# Nanobody design against a fumarate reductase/succinate dehydrogenase flavoprotein-like domain

The nanobody covered a mostly helical surface, where methionine, leucine, valine and isoleucine side chains and a tryptophan lay among polar and charged residues. This surface belonged to a Patescibacteria group protein containing a fumarate reductase/succinate dehydrogenase flavoprotein-like C-terminal domain.

Target sequence, possibly one domain of the protein: MIRQQLQKLMWEKVGIVRRRRYLKEALKQIKKWEKQKVEDMELRNMLLVSRLIVESALKRKKSLGCHYVL

Starting nanobody (VHH): EVQLAESGGGLVEPGGSLRLSCAASGRFPGIFAMGWGRQAPGKQRELVATITRDESSAYVDSVKGRFTISRDNAKNTVYLQMNSLKPEDTAVYYCNALGFLGPRRLELSWGQGTQVTVSS

Predicted starting complex, target first:
Amino acid sequence: MIRQQLQKLMWEKVGIVRRRRYLKEALKQIKKWEKQKVEDMELRNMLLVSRLIVESALKRKKSLGCHYVL
Amino acid sequence: EVQLAESGGGLVEPGGSLRLSCAASGRFPGIFAMGWGRQAPGKQRELVATITRDESSAYVDSVKGRFTISRDNAKNTVYLQMNSLKPEDTAVYYCNALGFLGPRRLELSWGQGTQVTVSS
Repeated sequence: MIRQQLQKLMWEKVGIVRRRRYLKEALKQIKKWEKQKVEDMELRNMLLVSRLIVESALKRKKSLGCHYVL
Repeated sequence: EVQLAESGGGLVEPGGSLRLSCAASGRFPGIFAMGWGRQAPGKQRELVATITRDESSAYVDSVKGRFTISRDNAKNTVYLQMNSLKPEDTAVYYCNALGFLGPRRLELSWGQGTQVTVSS
């Protein structure tokens, strides 16, 4: 259930379209899933890496509407 | 399907350094991130470090400041520089990649592993 929802979320909101609103929605949902008891270790790893991907995308120049710092 | 090939493991004294490499090959057109996990004897495999396509990186607390992940996009290769190694870093280190293998088929793929042993 969470795995299929994560796959759909990453496909629709992160992989194709890079709109800041969609990225923020994706981040919020991934964080909710990470707080749940997930016994599947592979799914837990996928959630963590997916969160890092979305956080990275939100920090990008286009995603933040600003220039790189550092 | 993607193939991940790790190298650079070995035996090193405490305080020493190693540099791991992982090359990705095969069909994996939607790779978002590559990284490393490790499995110590008698423990579950844990994530260690991840680097995104746009070179943002993250680490577990136990290796922050000691390990550095980097990537060479031209070679589709990631590196893990491990400094100030401790006996508790002893594990099999696995390269991983997160990406789409097809529409909506997000997968976390793992390599075969390379042994790192930190011992006096």

All structures and binding effects described here came from computation, not experiment. Residues are numbered sequentially along each chain, not by an antibody scheme. Each step mutated the incumbent, the best design so far, and its mutations were carried forward only if the result ranked higher.

1. L106V shortened a CDR3 leucine that lay against target Leu6, Gln7, Met10 and Met46 and made a backbone hydrogen bond to Gln7. The variant was predicted to bind far worse. Valine kept the hydrogen bond and still touched Gln7 and Met10, but lost Leu6 and Met46, suggesting that leucine's length was needed to fill this hydrophobic site.

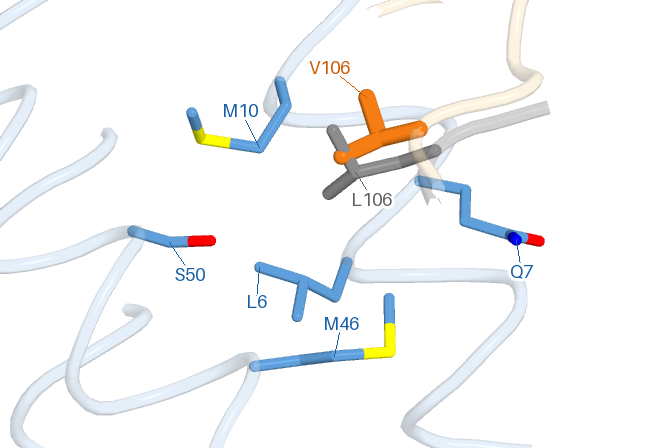
L106V beside target Leu6, Gln7, Met10 and Met46, with the old side chain in gray, the new one in orange and target residues in blue. Throughout, dashed lines are the polar contacts of just the one model drawn; the description keeps to bonds found in a majority of the models.

2. F32I+F100I replaced CDR1 Phe32, which touched target Gly15 and Ile53, and CDR3 Phe100, which rested on target Met10 and Trp11. The pair ranked lower. Ile32 reached only Ile53, while Ile100 kept both partners. Among other changes, binder Arg104 slipped off Trp11. An isoleucine may cover tryptophan less well than a flat ring does, but neither mutation could be blamed alone.

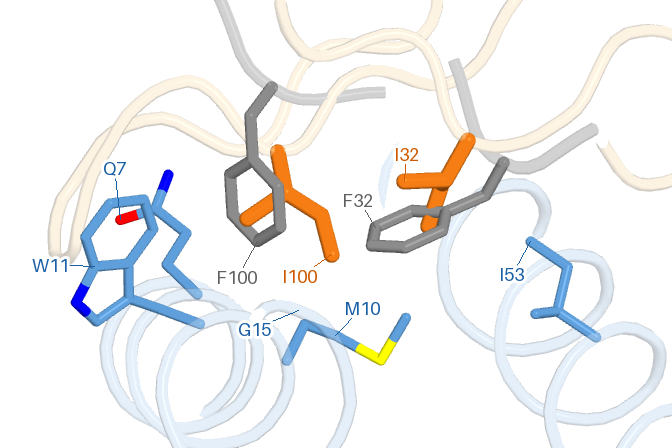
F32I+F100I with target Met10, Trp11, Gly15 and Ile53.

3. L106T put a small polar residue in place of the leucine seated among target Leu6, Gln7, Met10 and Met46. It was predicted to diminish binding. Threonine hydrogen-bonded to Gln7 and touched Met46, but the nanobody shifted, and its Phe100 and Arg104 both left target Trp11. Short reach again seemed the likely cause, with the polar bond perhaps explaining why threonine cost less than valine.

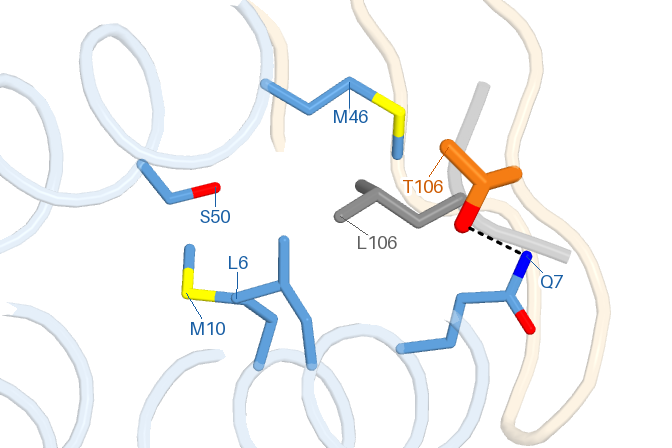
L106T with target Leu6, Gln7, Met10 and Met46.

4. F32I+S56N changed the phenylalanine next to target Gly15 and Ile53, along with CDR2 Ser56, which hydrogen-bonded to the target's own Ser56. The result was a poorer predicted binder. Ile32 again touched only Ile53, Asn56 merely grazed the target serine, and binder Thr52 lost its bond to that serine too. Disrupting these hydrogen bonds plausibly contributed, although F32I could have shared the blame.

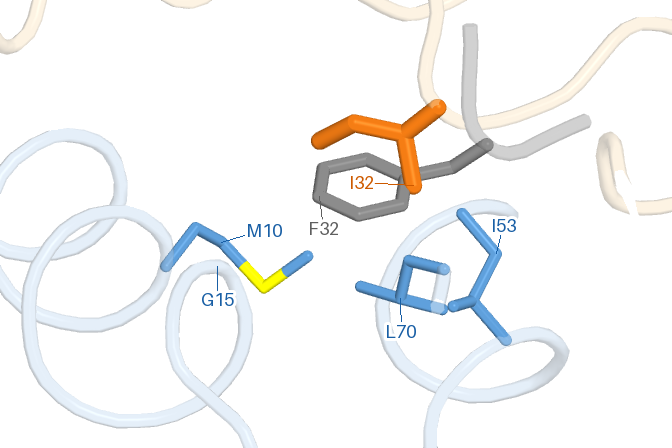
F32I with target Met10, Gly15 and Ile53.

5. F32L exchanged the CDR1 ring that contacted target Gly15 and Ile53 for a leucine. This design ranked higher and became the incumbent. Leu32 touched only Ile53, and binder Asp54 lost its salt bridge to target Arg60, so the contacts did not explain the gain. Leucine may simply have fitted beside Ile53 more comfortably than a rigid ring.

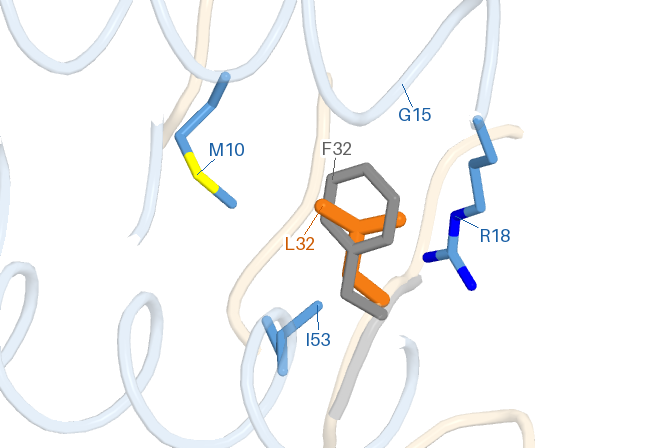
F32L with target Met10, Gly15, Arg18 and Ile53.

6. G30R+R104Y altered CDR1 Gly30, which had no consistent contact with the target, and CDR3 Arg104, which lay on target Trp11 and formed a salt bridge with Glu12. Together they were predicted to boost binding, and both were kept. Tyr104 rested against target Lys8, Trp11 and Glu12 and hydrogen-bonded to Glu12, whereas Arg30 only brushed target Gly15 and Ile16. The bridge from binder Asp54 to target Arg60 also returned. Tyrosine, offering both a broad ring and a polar tip, seemed the likelier contributor, but was not tested alone.

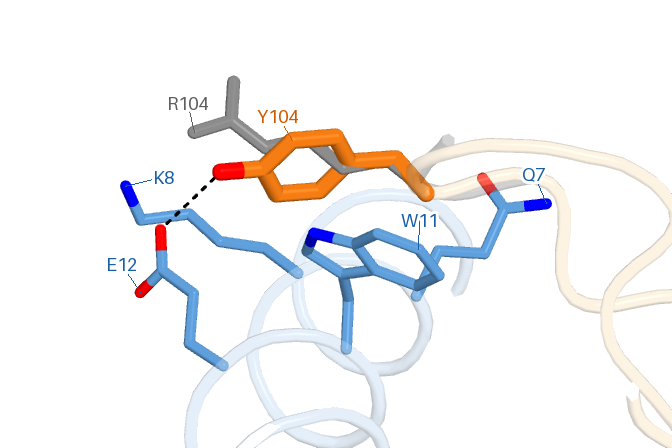
R104Y with target Lys8, Trp11 and Glu12.

7. S56G+L98F removed the binder serine bonded to target Ser56 and enlarged CDR3 Leu98, which then touched target Met46 and Val49. Predicted binding was about the same, so the incumbent stayed. Phe98 extended to target Ser50 and Ile53, while Gly56 hardly reached the target and binder Leu108 left target Asn45. Gains and losses may have cancelled, or neither mutation mattered much.

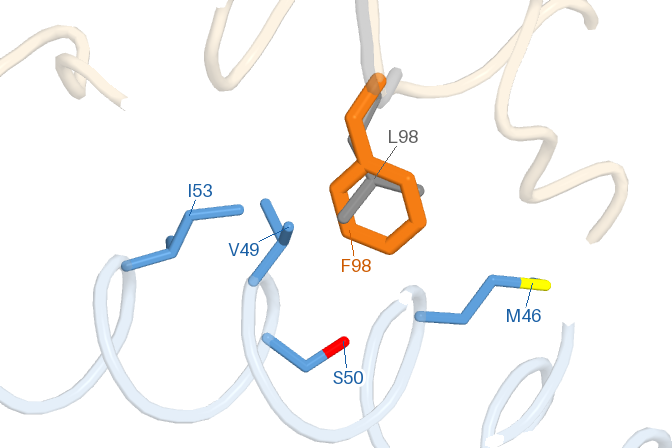
L98F with target Met46, Val49, Ser50 and Ile53.

8. R53D+D54A changed neighbors in CDR2: Arg53, which had no lasting target contact, and Asp54, which paired with target Arg60. The variant was a better predicted binder and took over as incumbent. Asp53 formed a salt bridge with target Arg18, and Ala54 sat against target Ser56 and Arg60, although binder Ser56 lost its hydrogen bond. Removing a positive charge and moving the acid probably suited this arginine-bearing edge, but the individual contributions were unresolved.

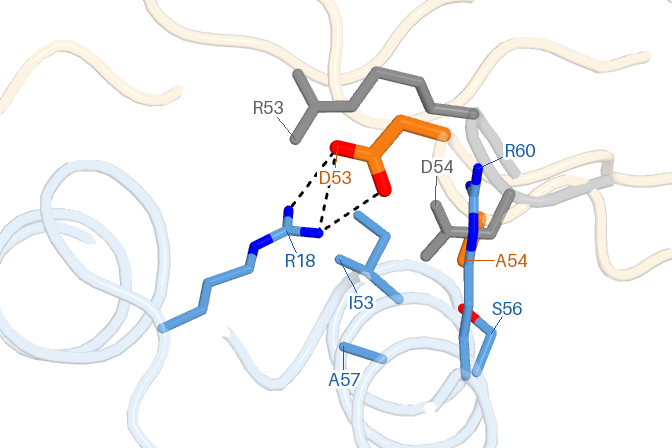
R53D+D54A with target Arg18, Ser56 and Arg60.

9. L32W+F100W put tryptophans in place of binder Leu32, on target Ile53, and binder Phe100, then on target Met10, Trp11 and Gly15. The change was expected to hurt binding. Trp32 added target Met10, Val14 and Gly15, but Trp100 lost Gly15. A hydrogen bond that binder Arg30 had by then formed to the Gly15 backbone also disappeared, as did binder Leu106's contact with target Leu6. The larger rings may have crowded their neighbors.

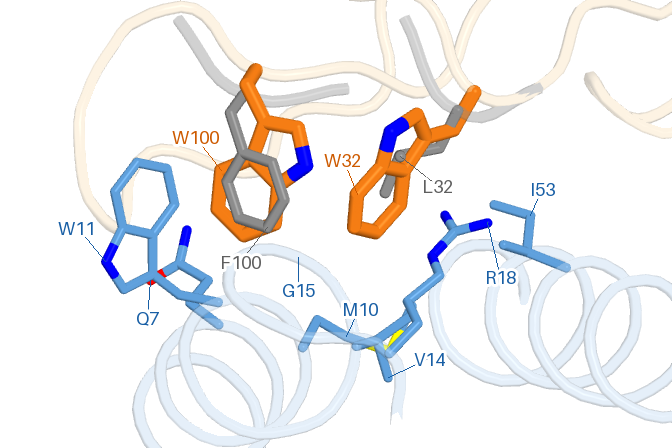
L32W+F100W with target Met10, Trp11, Val14, Gly15 and Ile53.

10. E55D+L98F shortened CDR2 Glu55, which only skimmed target Arg60, and replaced the leucine on target Met46 and Val49. The design ranked about level with the incumbent and was not adopted. Asp55 remained marginal, while Phe98 again added target Ser50 and Ile53 and binder Leu108 again lost target Asn45. Taken with step 7, this suggested that position 98 had room for a ring but gained little from it.

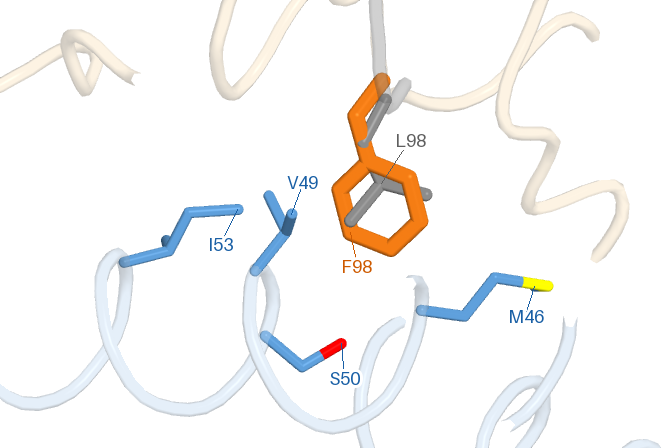
L98F with target Met46, Val49, Ser50 and Ile53.

11. L98I+F100V introduced beta-branched side chains in CDR3, where Leu98 touched target Met46 and Val49 and Phe100 covered target Met10, Trp11 and Gly15. The pair ranked far lower. Ile98 preserved the leucine's contacts, but Val100 held only Trp11, and binder Leu108 left target Asn45. Lost hydrophobic coverage at position 100 was the likeliest explanation, though a cost from Ile98 could not be excluded.

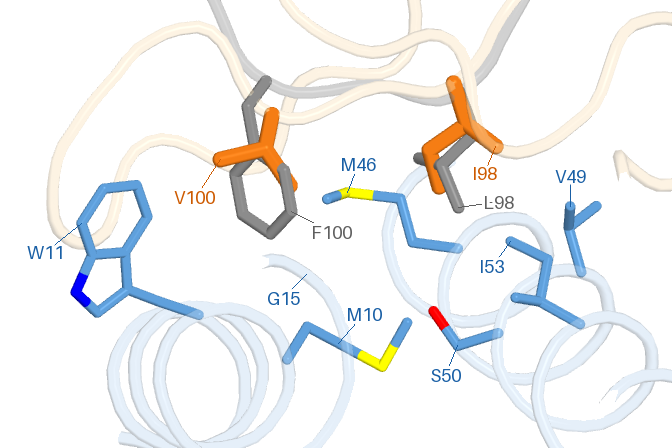
L98I+F100V with target Met10, Trp11, Gly15, Met46 and Val49.

12. T52I+L106N replaced CDR2 Thr52, which touched target Leu52 and Ile53 and hydrogen-bonded to target Ser56, and the leucine lodged among target Leu6, Gln7, Met10 and Met46. This was a much poorer predicted binder. Ile52 kept the packing but lacked the hydroxyl for the bond, Asn106 retained only Gln7, and binder Asp53 lost its bridge to target Arg18. A short polar residue at 106 probably left that site underfilled, in line with steps 1 and 3, and the CDR2 losses may have added to the damage.

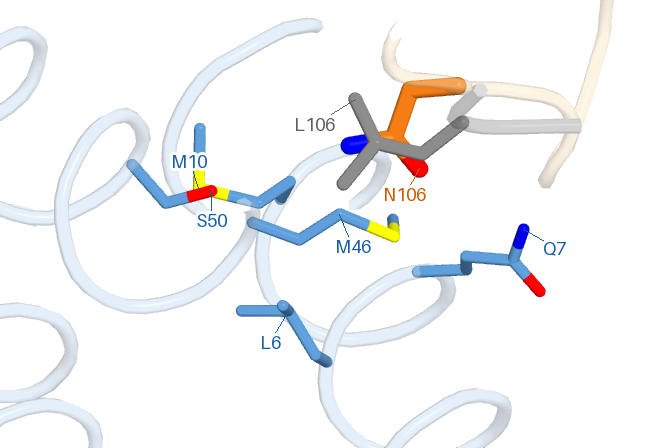
L106N with target Leu6, Gln7, Met10 and Met46.

13. R30D+T52N reversed the charge of binder Arg30, which bonded to the target Gly15 backbone but lay near the target's like-charged Arg18, and replaced the threonine on target Leu52, Ile53 and Ser56. The mutations were predicted to diminish binding sharply. Asp30 found no stable partner, so the opposite charge produced no salt bridge. Asn52 still hydrogen-bonded to target Ser56 but lost threonine's packing, and binder Ala54 and Ser56 came away from that serine. Either site could have accounted for the drop.

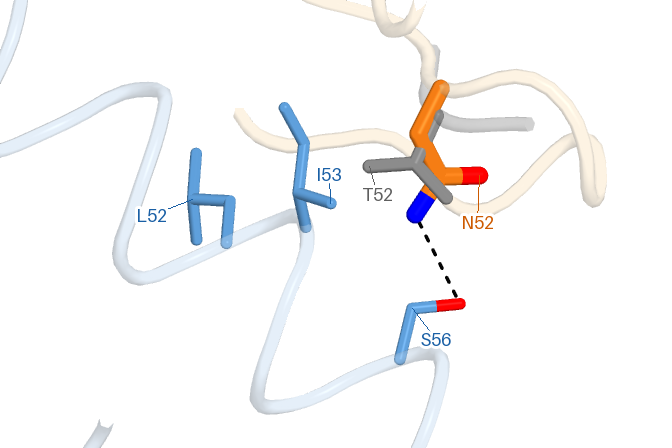
T52N with target Leu52, Ile53 and Ser56.

14. L32Y+Y104S changed the leucine on target Ile53 and the tyrosine spanning target Lys8, Trp11 and Glu12. The variant was predicted to bind worse. Tyr32 hydrogen-bonded to the backbone of target Met10 and Val14 and also touched Arg18 and Ile53, while Ser104 made only a backbone hydrogen bond to target Gln7. Binder Arg30 and Phe100 lost their interactions with target Gly15. Removing the ring at 104 plausibly cost packing, but that effect was mixed with the change at 32.

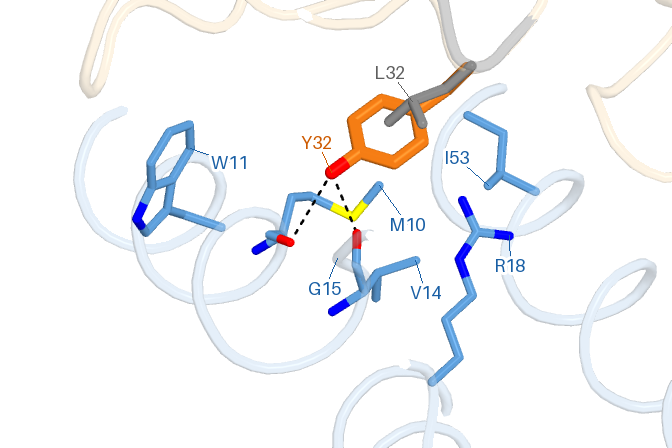
L32Y with target Met10, Val14, Arg18 and Ile53.

15. L32Y alone replaced the CDR1 leucine resting on target Ile53. It ranked lower than the incumbent. Tyr32 touched target Gly15, Arg18 and Ile53 and bonded to the Gly15 backbone, while binder Arg30 and Phe100 again lost their hold on Gly15. As with phenylalanine, a ring here touched more of the target than leucine yet fared worse, possibly because it competed with neighboring side chains for space.

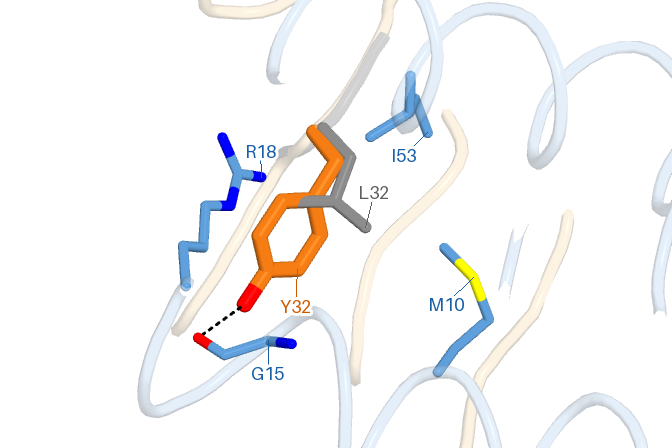
L32Y with target Met10, Gly15, Arg18 and Ile53.

16. L32I+L108Q altered the leucine on target Ile53 and CDR3 Leu108, which lay against target Asn45 and Met46. The combination was expected to hurt binding. Ile32 kept Ile53, and Gln108 kept its packing while adding hydrogen bonds to target Glu42 and Asn45. Elsewhere contacts were traded, with binder Thr52 leaving target Leu52, and they gave no clear explanation. The new bonds may not have repaid the cost of stripping water from glutamine, or beta-branching may have suited position 32 poorly, since every variant containing Ile32 ranked lower.

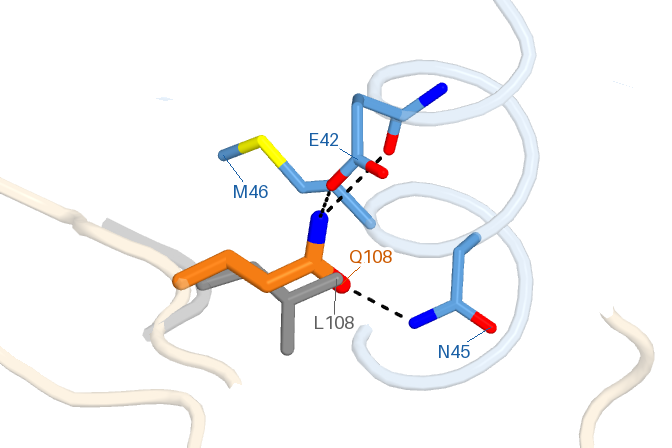
L108Q with target Glu42, Asn45 and Met46.

The best design overall was the incumbent from step 8, carrying G30R+F32L+R53D+D54A+R104Y. It ranked far higher than the starting nanobody, and its interface was predicted with confidence.

Final sequence: EVQLAESGGGLVEPGGSLRLSCAASGRFPRILAMGWGRQAPGKQRELVATITDAESSAYVDSVKGRFTISRDNAKNTVYLQMNSLKPEDTAVYYCNALGFLGPYRLELSWGQGTQVTVSS

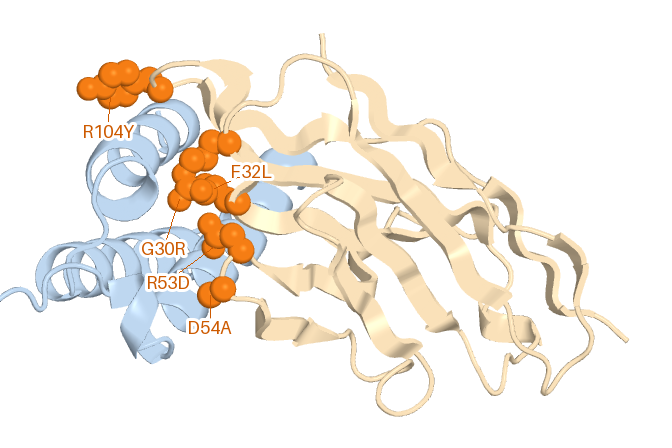
The whole final complex, with the target in pale blue, the binder in pale orange and the side chains that differ from the start as orange spheres.

The predictions favored a hydrophobic center built around the binder's CDR3. The clearest preference was for leucine at 106, long enough to reach target Leu6, Met10 and Met46. Paired mutations also supported Phe100 over target Met10 and Trp11, and Tyr104 along target Lys8, Trp11 and Glu12. Binder position 98 accepted leucine or phenylalanine, while position 32 did best with leucine against target Ile53.

Around that center, again on paired evidence, the predictions favored binder Thr52 for combining packing with a hydrogen bond to target Ser56, an acid at 53 facing target Arg18, alanine at 54, and arginine at 30 reaching the target Gly15 backbone. They argued against short or polar residues at 106, aromatic rings at 32, and probably smaller branched residues at 100. Extra contacts alone were a poor guide, especially when they came at the expense of a neighbor's.